Client: A methionine on one of the target's helices is surrounded by side chains from my nanobody. The target is a bacterial excisionase family DNA binding domain-containing protein, possibly just one domain of it.

Target sequence: METVIVTTESAIEKIMERVLDKKLPKPPESDVEKTYSINQVARMMGRSHKKISDLVAAGVLKATADNRIFESSIKEYNNK

Starting nanobody: QLQLVESGGGLVQPGGSLRLSCEASGFTSSNSPMYWYRQAPGKQRELVAFIFGGGSAIYADSVKGRFTISRDNAKNTVYLQMNSLRPEDTAIYYCAKDVTRGGREYLYWGKGTPVTVSS

Modelled complex:
């Protein structure tokens, strides 16, 4: 009597997932802080777009070069 | 199809409590900020509270200490627990969520749930 080894498609998929996880570095997205547009922050704070833009320019709200404001900066600003 | 469905509004006596819910469906991001606004008769719509995707919340001064916003991202639902209600809290309460569609950013609004605080 011969024993037939059957490899299922699901088992192959699980093996491939493990290999991909080990070979792919985790994207830095888990370390990348969420940012918001000036329009979003204006709505969050009940301020004009110009006011938020001025706060970014003054460095009171921290932002990327593309003027996207860090979530942590919004939280810090509102906690004062 | 985008949907925001508010529920939990009603009539309550001053000093009472209500819990509002807003279930979101059809949105591409479950982690965008969600908001509660209100509009009293004859007044402009005003922000009540909002909550970031990670659960941090920000409140209008008029409701701090009385209202609590929370979210359950797995259910795409945001809640507003309203305690120590006052007649001044009488309004239609709207849920809102940030949307980017066709390169445009705007707030998507629910239909609102009425809250009346009266003796």

Consultant: That is target M44, with numbering sequential along each chain rather than by an antibody scheme. Binder P33, Y35, L47, F50 and F52 all rest against it. Nearby, binder D98 pairs with target R43, and binder S56 hydrogen-bonds to target K75. Every structure and binding effect we discuss is inferred by computation, not measured.

Client: Let's call the best design so far the template. What do P33→E in CDR1 and G54→D in CDR2 do?

Consultant: The variant comes out ahead in the prediction and becomes the template. Proline lies against target Y36 and M44. Glutamate gives up M44 but adds a hydrogen bond to Y36 and a salt bridge to target K34, despite sitting near the target's negative E71. Glycine has no steady contact, whereas aspartate pairs with target K75. Elsewhere, binder Y35 gains target R43, binder L47 gains target M45 and G46, and binder F52 loses target I74. Matching two lysines with acids plausibly helps, though neither substitution is isolated.

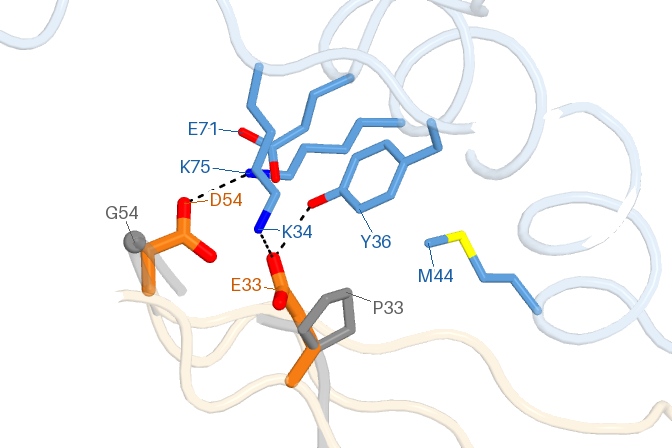
P33→E and G54→D near target K34, Y36, M44, E71 and K75, with old side chains gray, new ones orange and target residues blue. The close-ups each come from a single predicted structure, whose polar contacts are dashed; the description keeps to bonds found in a majority of the models.

Client: What about I58→W with E105→L?

Consultant: They are predicted to diminish binding sharply, and no reliable bound arrangement emerges. In the template, I58 in CDR2 touches target N78, and E105 in CDR3 hydrogen-bonds to target S37. Tryptophan may be too bulky, and leucine's side chain cannot form that bond.

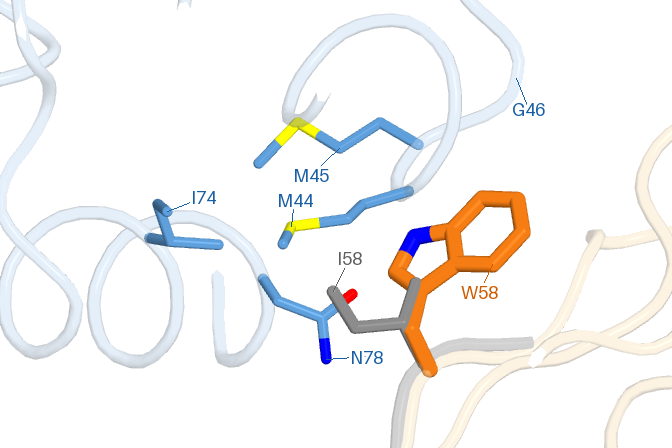
I58→W overlaid on the template's pose, near target M44, I74 and N78.

Client: And N31→V with F50→V?

Consultant: This variant comes out behind in the prediction, with its placement uncertain. Binder N31 has no steady partner, while F50 lies against target M44. Valine may be too short to reach the methionine, though an effect of position 31 on CDR1 remains possible.

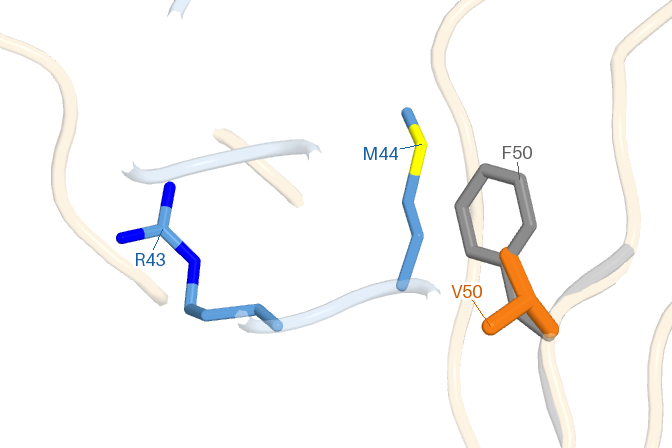
F50→V overlaid on the template's pose, beside target R43 and M44.

Client: How do E33→D and I58→V fare?

Consultant: The prediction puts them far behind, without a dependable complex. Each keeps its chemistry but loses a carbon. Reach may therefore matter, either from binder E33 to target K34 and Y36 or from binder I58 to target N78.

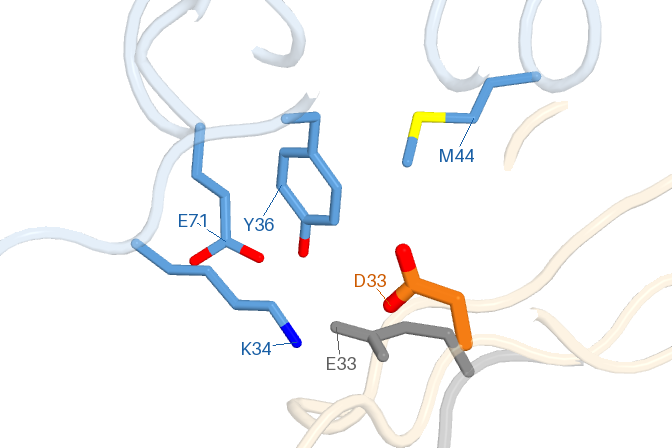
E33→D overlaid on the template's pose, near target K34, Y36, M44 and E71.

Client: What does E105→D do alone?

Consultant: It is predicted to boost binding, and joins the template. Aspartate keeps glutamate's hydrogen bond to target S37 and adds a salt bridge and a backbone hydrogen bond with target R43. In the binder's framework, Y37 gains a hydrogen bond to that arginine's backbone, and L47 settles against target M44. The shorter acid seems to let CDR3 fit better around the arginine.

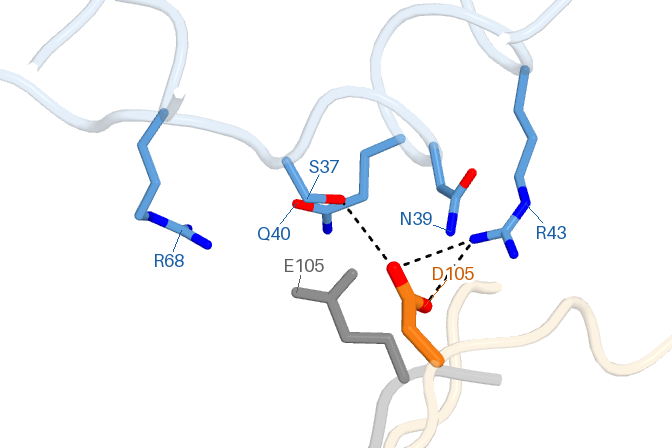
E105→D with target S37, N39, Q40, R43 and R68.

Client: And S30→D?

Consultant: Predicted binding is essentially unchanged, so the template keeps serine. Neither residue at this CDR1 position makes steady contact with the target, so the added charge presumably has nothing to pair with.

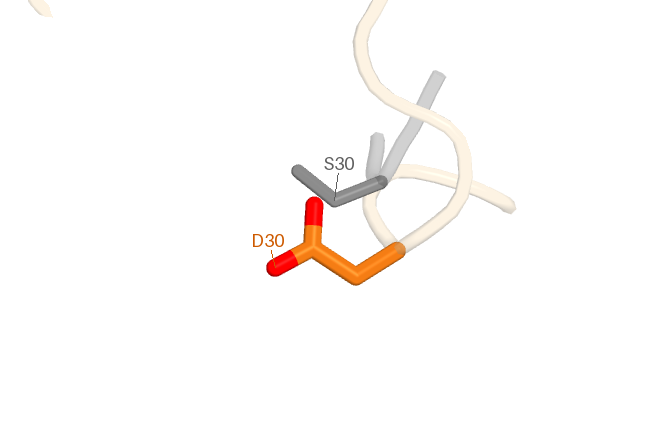
S30→D, with no target residue close enough to be drawn.

Client: Suppose E33→A comes with F52→V.

Consultant: That variant falls far behind in the prediction and cannot be placed with confidence. Alanine cannot make glutamate's polar links to target K34 and Y36. Valine lacks the ring with which binder F52 spans target Y36, M44, E71 and K75. Either loss could be responsible.

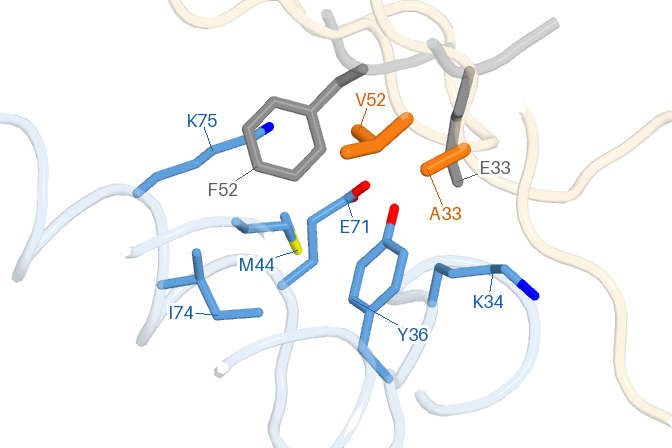
F52→V and E33→A with target K34, Y36, M44, E71, I74 and K75.

Client: What about E33→Q by itself?

Consultant: It comes out about level in the prediction, and E33 stays. Glutamine only grazes target Y36 and Q40. The salt bridge to target K34 disappears, as does the one between binder D105 and target R43. Relief of the repulsion from target E71 may offset these losses, so a charge at binder position 33 appears optional.

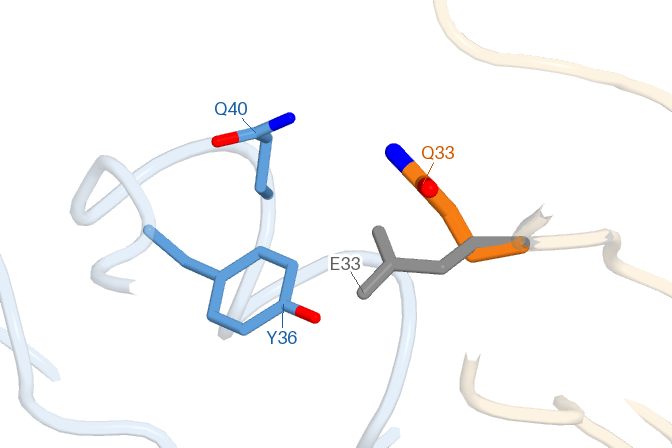
E33→Q near target Y36 and Q40, with the old binder overlaid on the new pose.

Client: How does D54→W compare?

Consultant: A large drop in binding is predicted, with no trustworthy pose. The binder's aspartate pairs with target K75, although it also lies near target E71. Tryptophan removes that pairing and puts a large ring in a glycine-rich loop, and either could be costly.

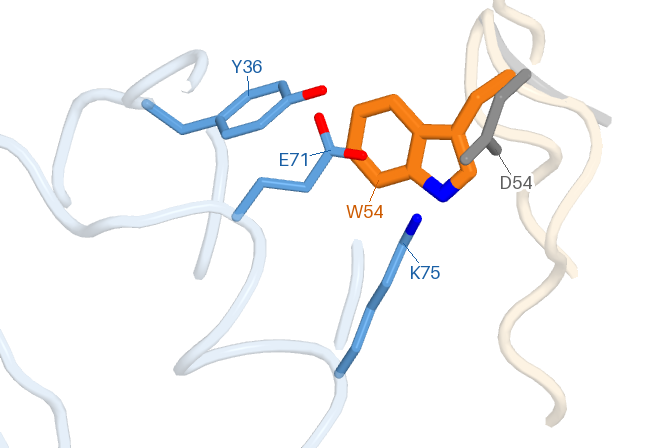
D54→W overlaid on the template's pose, near target Y36, E71 and K75.

Client: And Y35→D together with D98→Y?

Consultant: The pair is predicted to diminish binding. In the template, Y35 rests on target R43 and M44, and D98 forms a salt bridge with that arginine. The variant docks differently, with D35 pairing with target K51 and Y98 leaning on the same lysine. These contacts apparently do not make up for those around R43.

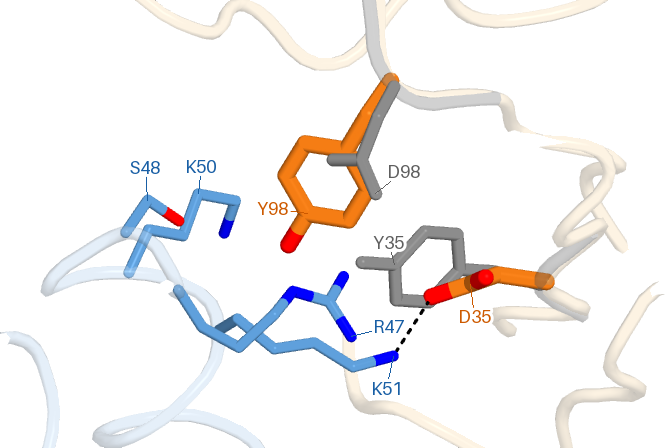
D98→Y and Y35→D near target R47, S48, K50 and K51, with the old binder overlaid on the new pose.

Client: What happens with R104→T and L107→I in CDR3?

Consultant: They come out ahead in the prediction, and both enter the template. Binder position 104 has no steady contact before or after, and isoleucine lies against target R43 as leucine does. Binder D105 even loses its salt bridge and backbone hydrogen bond to R43, so the contacts do not explain the gain. The two beta-branched residues might favor a useful loop shape.

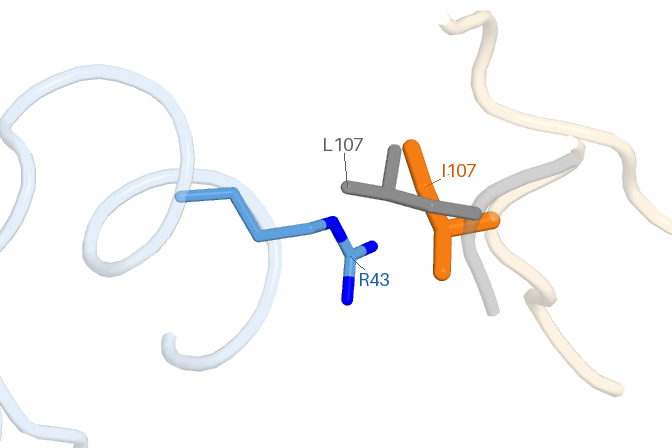
L107→I beside target R43.

Client: What of E33→Y with F52→Q?

Consultant: Predicted binding diminishes greatly, and no convincing complex forms. Tyrosine cannot keep the salt bridge to target K34 and may crowd target Y36. Glutamine puts a polar amide where phenylalanine covers target Y36 and M44. Their effects cannot be separated here.

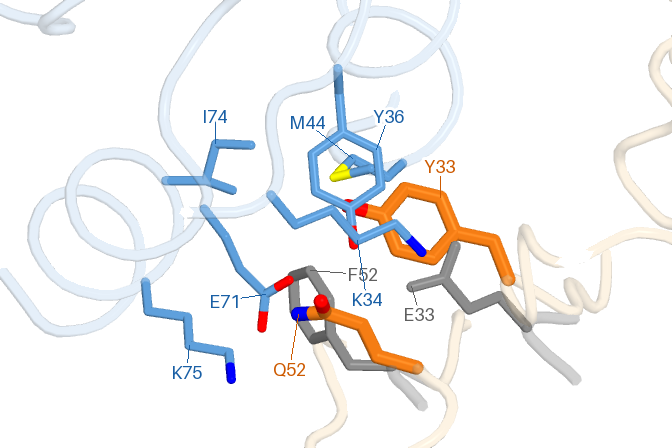
F52→Q and E33→Y overlaid on the template's pose, near target K34, Y36, M44, E71 and K75.

Client: And F52→V on its own?

Consultant: It lands far behind in the prediction, with no reliable placement even though binder E33 is intact. This isolates position 52. Valine is hydrophobic too, so the likely requirement is a broad side chain able to touch target Y36, M44, E71 and K75 at once.

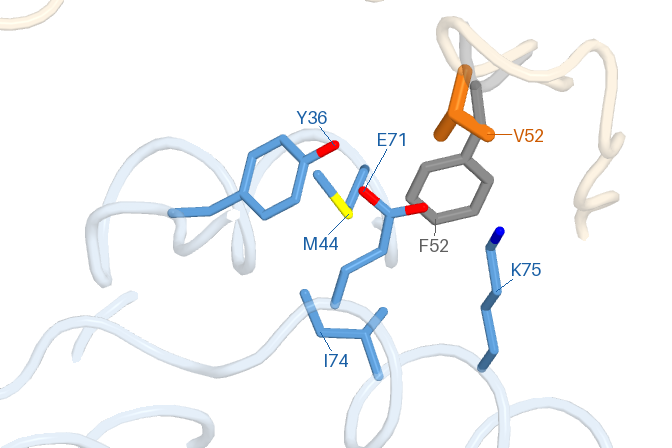
F52→V overlaid on the template's pose, near target Y36, M44, E71, I74 and K75.

Client: How about E33→L plus Y35→I?

Consultant: Together they are expected to diminish binding severely, and the pose is unresolved. Leucine cannot reproduce glutamate's bonds to target K34 and Y36, and isoleucine lacks the flat ring that tyrosine lays against target R43 and M44. Either or both may matter.

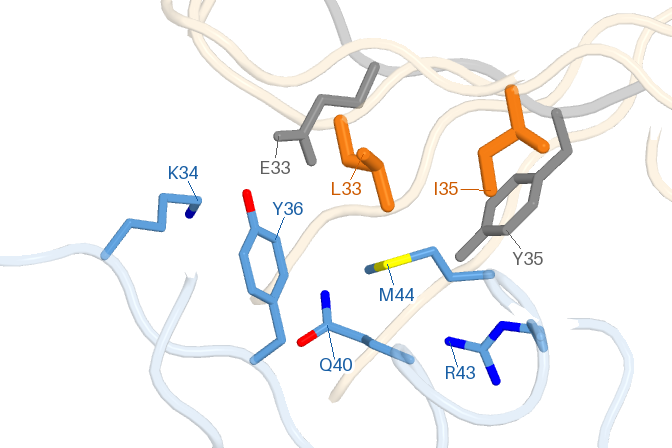
E33→L and Y35→I with target K34, Y36, Q40, R43 and M44.

Client: What does D54→F give?

Consultant: The prediction leaves it far behind, without a credible docking. Like tryptophan, phenylalanine cannot replace aspartate's salt bridge to target K75. Both suggest that a small acid suits this spot, but neither distinguishes lost charge from added bulk.

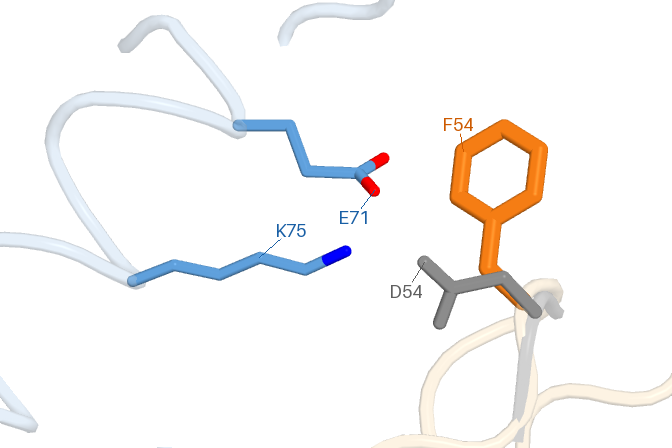
D54→F overlaid on the template's pose, beside target E71 and K75.

Client: And T104→I with I107→L?

Consultant: That variant comes out behind in the prediction, so the template stands. Binder position 104 still has no steady partner, and 107 still touches target R43, so the contacts offer no explanation. The preference could be for threonine at 104, isoleucine at 107, or both.

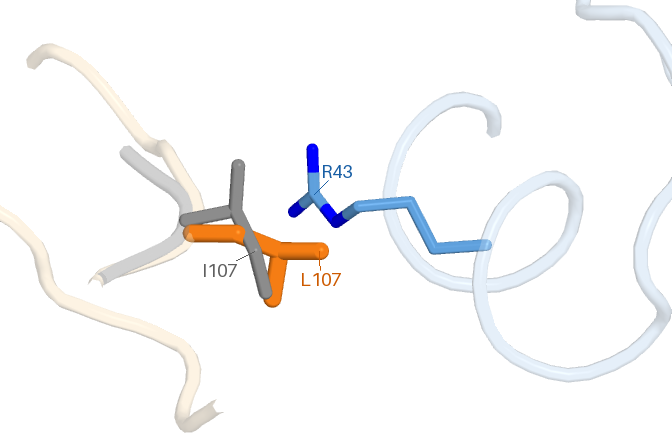
I107→L beside target R43, with the old binder overlaid on the new pose.

Client: Which design is best overall?

Consultant: The template carrying P33→E, G54→D, R104→T, E105→D and L107→I. It comes out far ahead of the start in the prediction, with a confidently modelled interface.

Final nanobody: QLQLVESGGGLVQPGGSLRLSCEASGFTSSNSEMYWYRQAPGKQRELVAFIFGDGSAIYADSVKGRFTISRDNAKNTVYLQMNSLRPEDTAIYYCAKDVTRGGTDYIYWGKGTPVTVSS

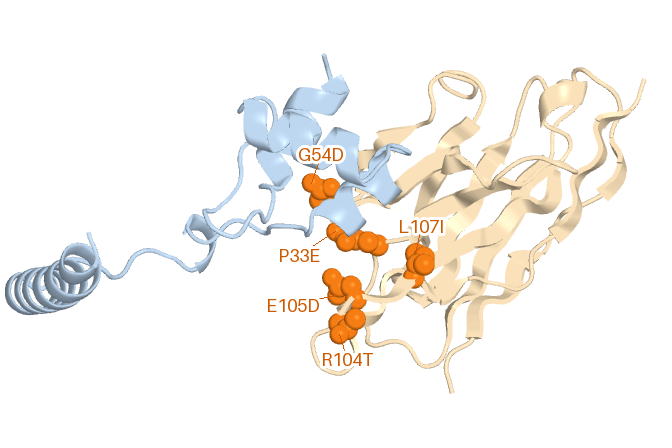
The whole final complex, with the target pale blue, the binder pale orange and side chains that differ from the start as orange spheres.

Client: So what does this target want from a binder?

Consultant: The predictions favor a hydrophobic cradle for target M44, formed by binder Y35, L47, F50, F52 and I58. The case for a large ring is clearest at 52, since 35, 50 and 58 change only alongside other positions and 47 is never varied.

Around that core, they favor polar partners. Binder position 54 suits a small acid facing target K75, beside the hydrogen bond from binder S56. Binder position 33 suits glutamate or glutamine near target Y36. Target R43 is held by the binder's acidic D98, aromatic Y35 and Y37, and aliphatic I107. In CDR3, D105 is preferred to glutamate, although its contacts do not persist in the final model, and T104 and I107 are favored as a pair.

The predictions argue against shrinking binder F52 or placing bulky aromatics at 54. More tentatively, they disfavor trimming the rest of the cradle or removing the partners of target R43 at binder positions 35 and 98.